The target is a helix-turn-helix domain protein from Aeoliella mucimassa, and the sequence used here may be just one domain of it: MNTSTKMLNPPQIAEMLGVGVAKVHGWIESGELTAINVATTSGGRPRWAIEPDEFERFKRSRSSTSTPKPAKRYRQPAGVIEFYK

The starting design is a 69-residue helical minibinder: MREMVERIADEYRDDPKLEIVDYAYYDYVRELRRRNGPGAGSEAELDRIYRMSKRIAYDYLGLSEDAPQ

Co-folded model of the target and the binder:
Amino acid sequence: MNTSTKMLNPPQIAEMLGVGVAKVHGWIESGELTAINVATTSGGRPRWAIEPDEFERFKRSRSSTSTPKPAKRYRQPAGVIEFYK
Amino acid sequence: MREMVERIADEYRDDPKLEIVDYAYYDYVRELRRRNGPGAGSEAELDRIYRMSKRIAYDYLGLSEDAPQ
């Protein structure tokens, strides 16, 4: 049987993080948390499944340790501009 | 709300219990936002709605909340 993928759903993520289920749905809708719609016959309702690796990635992307990134992408051509693309 | 949850439980009786709860919750939130706008419902309000949906569905289906779902 190939159906034993240990996927998470929005209620489980909400309980793990101590937030409301609506916040998890908001992250899915904004694209911050990638979810797969596995609905087959649900009357048009999605059935969100989230890979555990994606949830770990999501948690890391919102970690306070991501603060040290250089935010500026200011490029200054060194006197020769006519061939930088 | 109770009648909606019970109808979903009957229609999707073969589905996992948490999915039945999520279907009922989804329908309620969709209706709430249809009436009041796409951002309607505070986190606390929606959390209460979810807990009510779960309690109604589990009670109707005769299930314990301590089992893996």

All the structures and binding effects described here come from computation, not from experiment.

The binder lies across two neighboring parts of the target. One is a loop running from Thr41 to Arg47. Here the binder's first helix supplies Tyr12, which hydrogen-bonds to Arg45 and to the backbone of Ser42 and Gly43. From its second helix, Tyr23 and Tyr26 rest against Arg45, while Asp27 and Glu19 form salt bridges with Arg45 and Arg47 respectively.

The other part is a largely helical surface formed by the target's Pro11, Gly20, Val21 and Ala22. The binder meets it with Tyr25 from the second helix and with Glu43, Leu46 and Tyr50 from the third.

Does Tyr23→Leu/Lys54→Arg tend to improve or spoil binding? It is predicted to do neither. In the second helix, Tyr23 lies against the target's Ser42 and Arg45, whereas leucine lies against Arg45 and Arg47. Position 54, in the third helix, makes no lasting contact with either side chain.

The binder's Tyr12 loses its hold on Ser42 and Gly43, but its Glu11 gains a salt bridge to Arg45, among other new contacts. The gains and losses may simply cancel, and the starting design is kept.

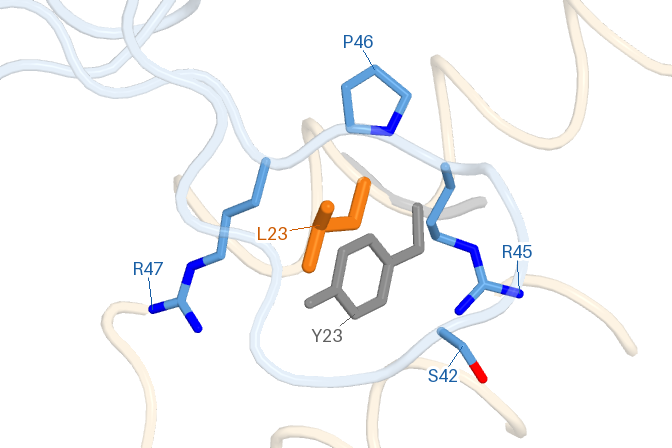
Tyr23→Leu beside the target's Ser42, Arg45, Pro46 and Arg47, with the old side chain in gray, the new one in orange and the target's residues in blue. Here and below, any dashes link polar atoms that lie close in one sampled model; a bond that most other predictions lack is treated as absent in the text.

Should Asp22→Glu be avoided? No, it boosts predicted binding. Aspartate at this second-helix position only grazes the target's Pro11 and His25. Glutamate carries the same charge on a chain one carbon longer, and that reach probably explains why it can rest on Pro11 and hydrogen-bond to His25.

Elsewhere, the binder's Arg33 gains a salt bridge to the target's Glu29, while Tyr12 gives up its two hydrogen bonds to the loop backbone. This becomes the best design so far, and Glu22 is carried forward.

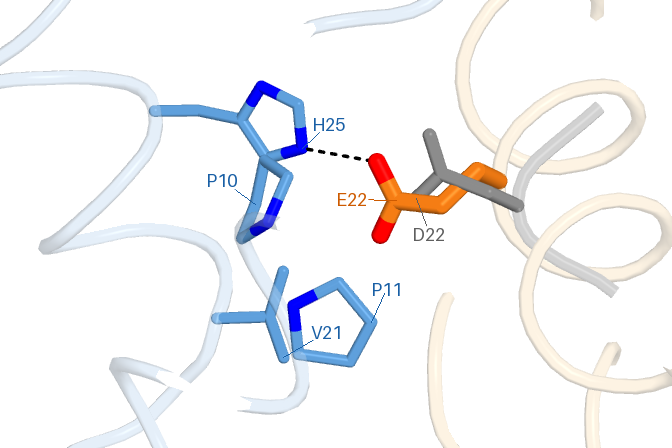
Asp22→Glu among the target's Pro10, Pro11, Val21 and His25.

Does Asp10→Glu/Val21→Thr reduce the binder's affinity for the target? Yes, it is predicted to reduce it. Neither position 10 in the binder's first helix nor position 21 in its second touches the target steadily, before or after. Other residues even pick up some packing, so the contacts do not explain the decline. Both replacements are set aside.

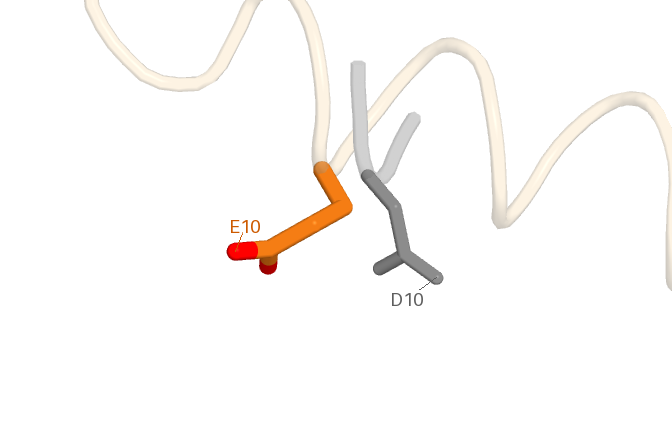
Asp10→Glu, with no target residue near enough to be drawn.

Is Tyr26→Lys likely to help binding or to harm it? It is predicted to harm it severely. The binder's Tyr26 lays its ring against the target's Arg45 and Pro46, and with lysine there, no reliable bound arrangement emerges. Aromatic rings make good partners for both arginine and proline. Lysine offers no flat face and brings a positive charge close to Arg45, either of which could account for the loss.

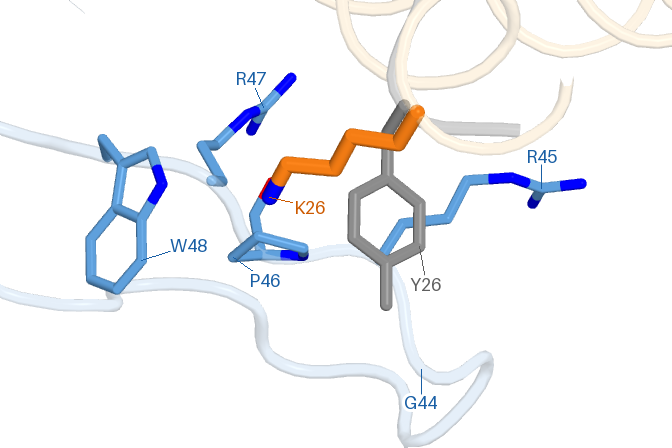
Tyr26→Lys, laid onto the earlier design's pose, beside the target's Gly44, Arg45, Pro46, Arg47 and Trp48.

Is Glu19→Leu a replacement to avoid? Yes, predicted binding drops sharply. Glu19, early in the binder's second helix, lies along the target's Arg47 and forms a salt bridge with it. The leucine design cannot be placed on the target with confidence. Leucine can pack but cannot pair with a charge, which suggests that the carboxylate is what counts here.

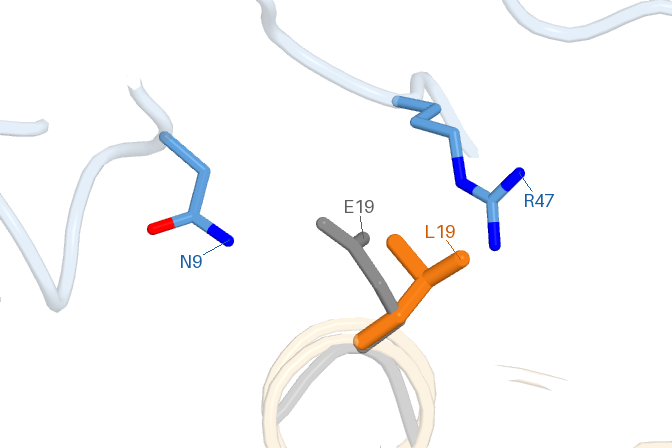
Glu19→Leu, overlaid on the earlier design's pose, near the target's Asn9 and Arg47.

Does Tyr50→Trp weaken binding? Yes, the computed weakening is large. Tyr50 reaches from the binder's third helix to the target's Val21, and with tryptophan the complex has no dependable pose. Both side chains are aromatic, so that property alone is evidently not enough. The double ring may be too bulky for the space beside Val21.

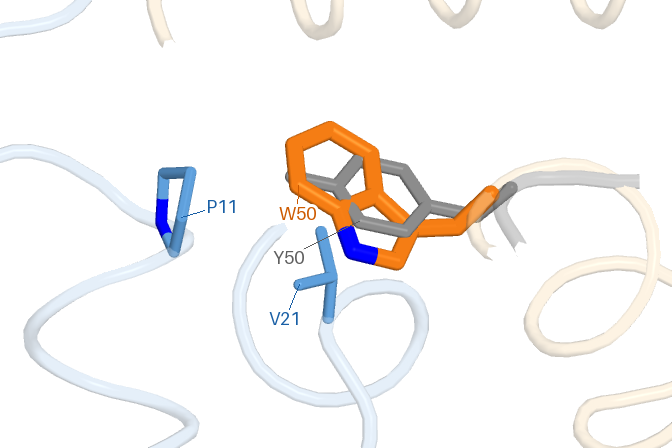
Tyr50→Trp next to the target's Pro11 and Val21.

Would Tyr12→Lys/Tyr26→Pro improve binding or spoil it? It is expected to spoil it badly. In the best design so far, Tyr12 hydrogen-bonds to the target's Arg45 and Tyr26 covers Arg45 and Pro46. Once both are replaced, it is unclear how the binder would sit.

Lysine may be repelled by Arg45. Proline removes the aromatic ring and also tends to disrupt a helix, because its backbone nitrogen cannot donate a hydrogen bond. The effects of the two replacements cannot be separated.

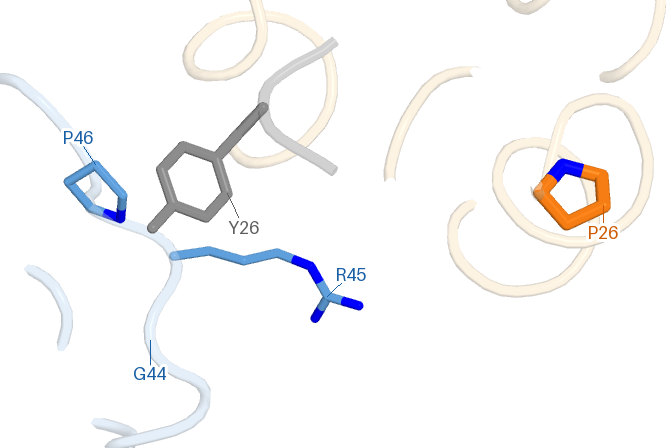
Tyr26→Pro, superimposed on the earlier design's pose, by the target's Gly44, Arg45 and Pro46.

Should Asp27→Tyr be avoided? Yes, modelled binding falls steeply. The binder's Asp27 both touches the target's Arg45 and forms a salt bridge with it. Tyrosine still touches the arginine, but the salt bridge is gone and the binder shifts on the target. Its Leu46 and Tyr50 gain packing on Ala22 and Pro11, apparently too little to make up for the lost charge pair.

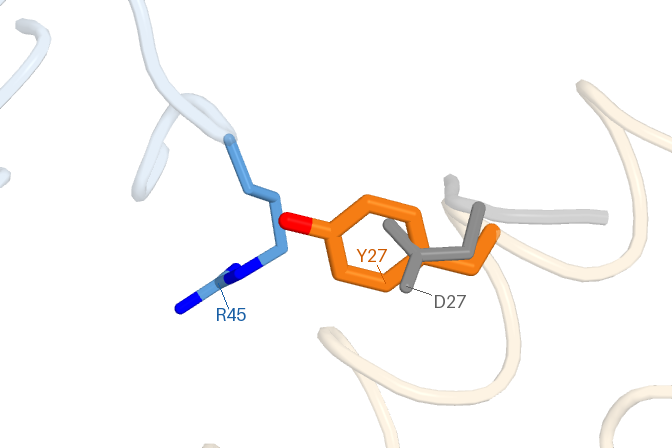
Asp27→Tyr alongside the target's Arg45.

Does Glu22→Pro/Asp27→Phe lower affinity? Yes, predicted affinity is far lower. These replacements remove the side chain that hydrogen-bonds to the target's His25 and the one that pairs with its Arg45, and no convincing complex forms in the model. Proline may also distort the binder's second helix. Either replacement could be responsible, although phenylalanine lacks a negative charge at position 27 just as tyrosine did.

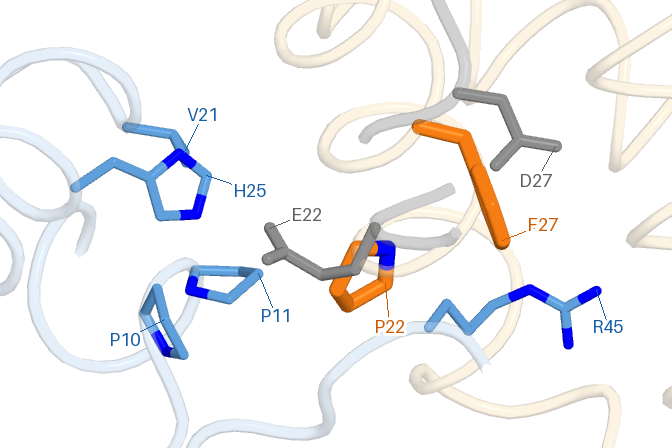
Glu22→Pro/Asp27→Phe with the target's Pro10, Pro11, Val21, His25 and Arg45.

Does Leu18→Asp/Val21→Thr tend to improve or spoil binding? It is predicted to improve it. Near the start of the binder's second helix, aspartate rests on the target's Pro11 as leucine did, while position 21 still makes no steady contact. The binder's Tyr12 recovers its hydrogen bonds to the backbone of Ser42 and Gly43, and Glu22 now reaches Pro10 as well.

Aspartate is often favorable in the first turn of a helix, and it may suit the polar Asn9 nearby on the target. Still, neither replacement is tried alone, and Val21→Thr has also appeared in a poorer design, so the credit is uncertain. Both are carried forward in what is now the best design so far.

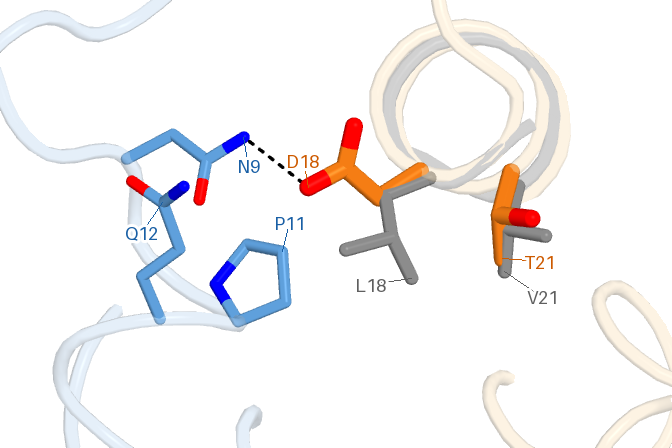
Leu18→Asp/Val21→Thr, shown with the target's Asn9, Pro11 and Gln12.

Is it wise to avoid Asp59→Glu/Ala67→Ser? No, computed binding rises. Position 59 lies in the binder's third helix and position 67 in the loop at its tail, and neither has a lasting contact with the target before or after. The binder's Asp47 takes over from Leu46 in touching the target's Ala22, but this gives no clear reason for the gain. The result becomes the best design so far, and both replacements stay.

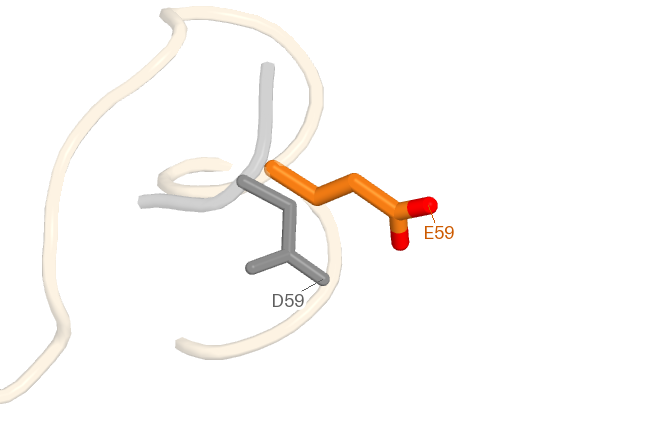
Asp59→Glu, with no target residue close enough to appear.

Does Glu22→Phe reduce affinity? Yes, it is predicted to reduce it greatly. Glutamate rests on the target's Pro10 and Pro11 and hydrogen-bonds to His25. Phenylalanine keeps both prolines and adds Val21 and Trp48, but it cannot make that hydrogen bond. The binder's Tyr12 also loses its contacts with Ser42 and Gly43.

Touching more of the target is therefore no guarantee of a better design. This spot seems to favor a slender side chain with a polar tip over a bulky ring.

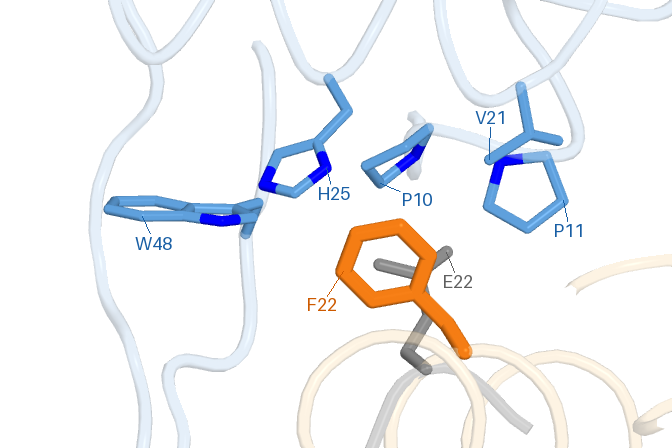
Glu22→Phe among the target's Pro10, Pro11, Val21, His25 and Trp48.

Will Tyr12→Ala/Tyr26→Pro help or hurt binding? It is expected to hurt a great deal. Alanine cannot make Tyr12's hydrogen bonds to the target's Ser42, Gly43 and Arg45, and proline again takes the ring away from Arg45 and Pro46. The model finds no trustworthy way to seat this binder. Since replacing Tyr26 alone has already proved very costly, the result says little about Tyr12 itself.

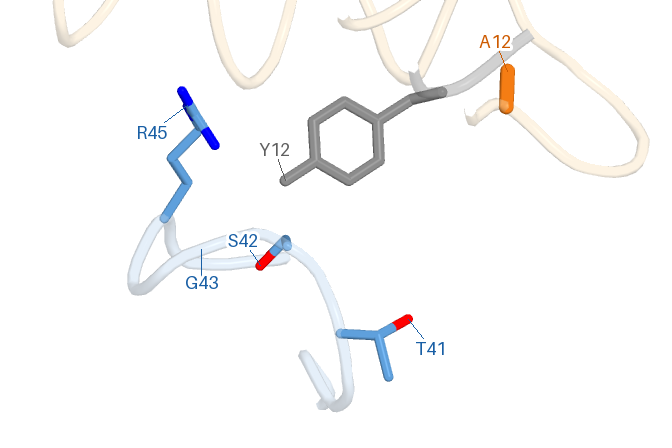
Tyr12→Ala, laid onto the earlier design's pose, beside the target's Thr41, Ser42, Gly43 and Arg45.

Should Tyr25→Trp be avoided? Yes, predicted binding drops. In the best design so far, Tyr25 leans from the second helix onto the target's His25. Tryptophan spreads onto Val21 and Ala22 too, but several contacts elsewhere are lost, including the salt bridge from the binder's Arg33 to the target's Glu29. The larger ring may nudge its neighbors out of place.

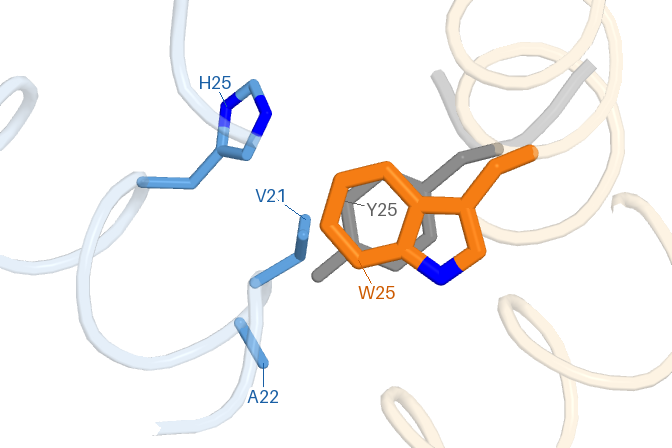
Tyr25→Trp against the target's Val21, Ala22 and His25.

Does Glu22→Trp/Tyr25→Phe cost the binder affinity? Yes, the predicted cost is heavy. Trp22 touches the target's Pro10, Pro11, Val21, His25 and Trp48, but it lacks glutamate's hydrogen bond to His25. Phe25 stays on His25 and adds Val21, while the binder's Tyr12 and Tyr23 lose some of their hold on the loop. The resemblance to Glu22→Phe points toward position 22, though a share for Phe25 cannot be excluded.

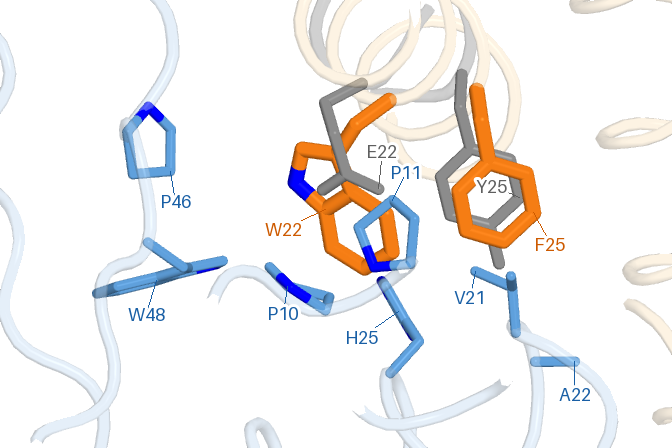
Glu22→Trp/Tyr25→Phe with the target's Pro10, Pro11, Val21, Ala22, His25, Pro46 and Trp48.

Does Tyr25→Thr tend to improve or spoil binding? In the predictions, it seems to do neither. The binder's Tyr25 lies on the target's His25, whereas the short threonine makes no steady contact, and packing elsewhere changes only modestly. Taken with the tryptophan result, this suggests that the ring contributes little and that extra bulk is the greater risk. Tyr25 is kept.

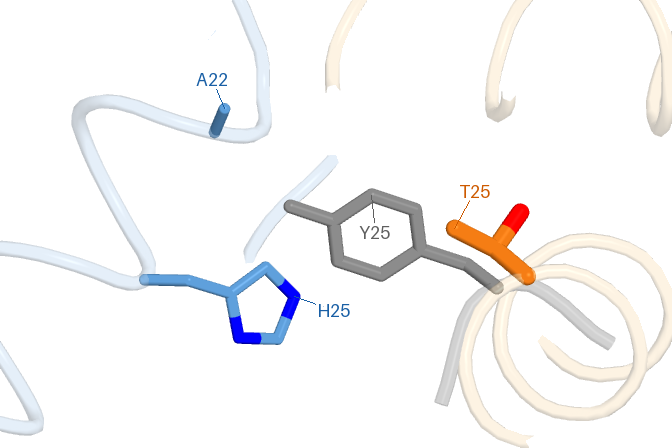
Tyr25→Thr near the target's Ala22 and His25.

The best design overall carries Leu18→Asp/Val21→Thr/Asp22→Glu/Asp59→Glu/Ala67→Ser. It is predicted to bind far better than the starting design, and its interface is modelled with confidence. Its sequence is: MREMVERIADEYRDDPKDEITEYAYYDYVRELRRRNGPGAGSEAELDRIYRMSKRIAYEYLGLSEDSPQ

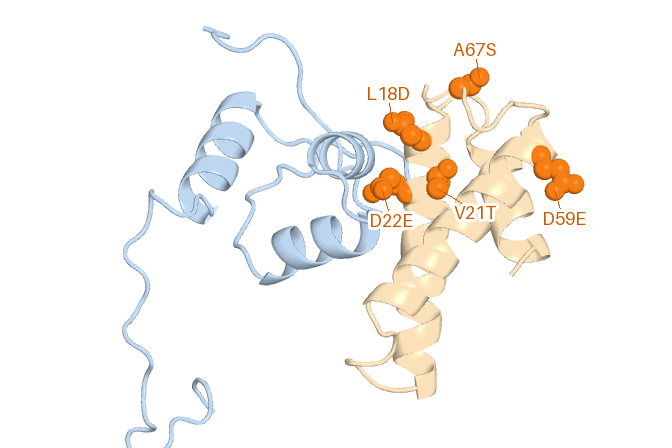
The whole final complex, with the target in pale blue, the binder in pale orange and the side chains that differ from the start as orange spheres.

For this target, the predictions favor a binder that meets the loop's two arginines with acidic side chains: Asp27 for Arg45, and Glu19 for Arg47, joined in the final design by Asp15. They favor Tyr26 lying across Arg45 and Pro46. The binder's Tyr12 adds hydrogen bonds to the same loop, although its importance is never tested alone.

On the helical surface, they favor glutamate at binder position 22, long enough to rest on Pro10 and Pro11 and hydrogen-bond to His25, and tyrosine over tryptophan at position 50, against Val21. Polar contacts complete the final interface, though their individual worth is unknown. The binder's Asp18 and Glu19 hydrogen-bond to Asn9, its Arg33 pairs with Glu29, its Glu43 pairs with Lys23, and its Asp47 bonds to the backbone of Val21 and Ala22.

Position 25 tolerates a smaller side chain, and position 23 appears to as well. The predictions weigh against trading the acids at 19, 22 or 27 for nonpolar or aromatic side chains, removing the ring at 26, or putting tryptophan at 25 or 50. Proline within the second helix appears only alongside other replacements, but every design containing it fares very poorly.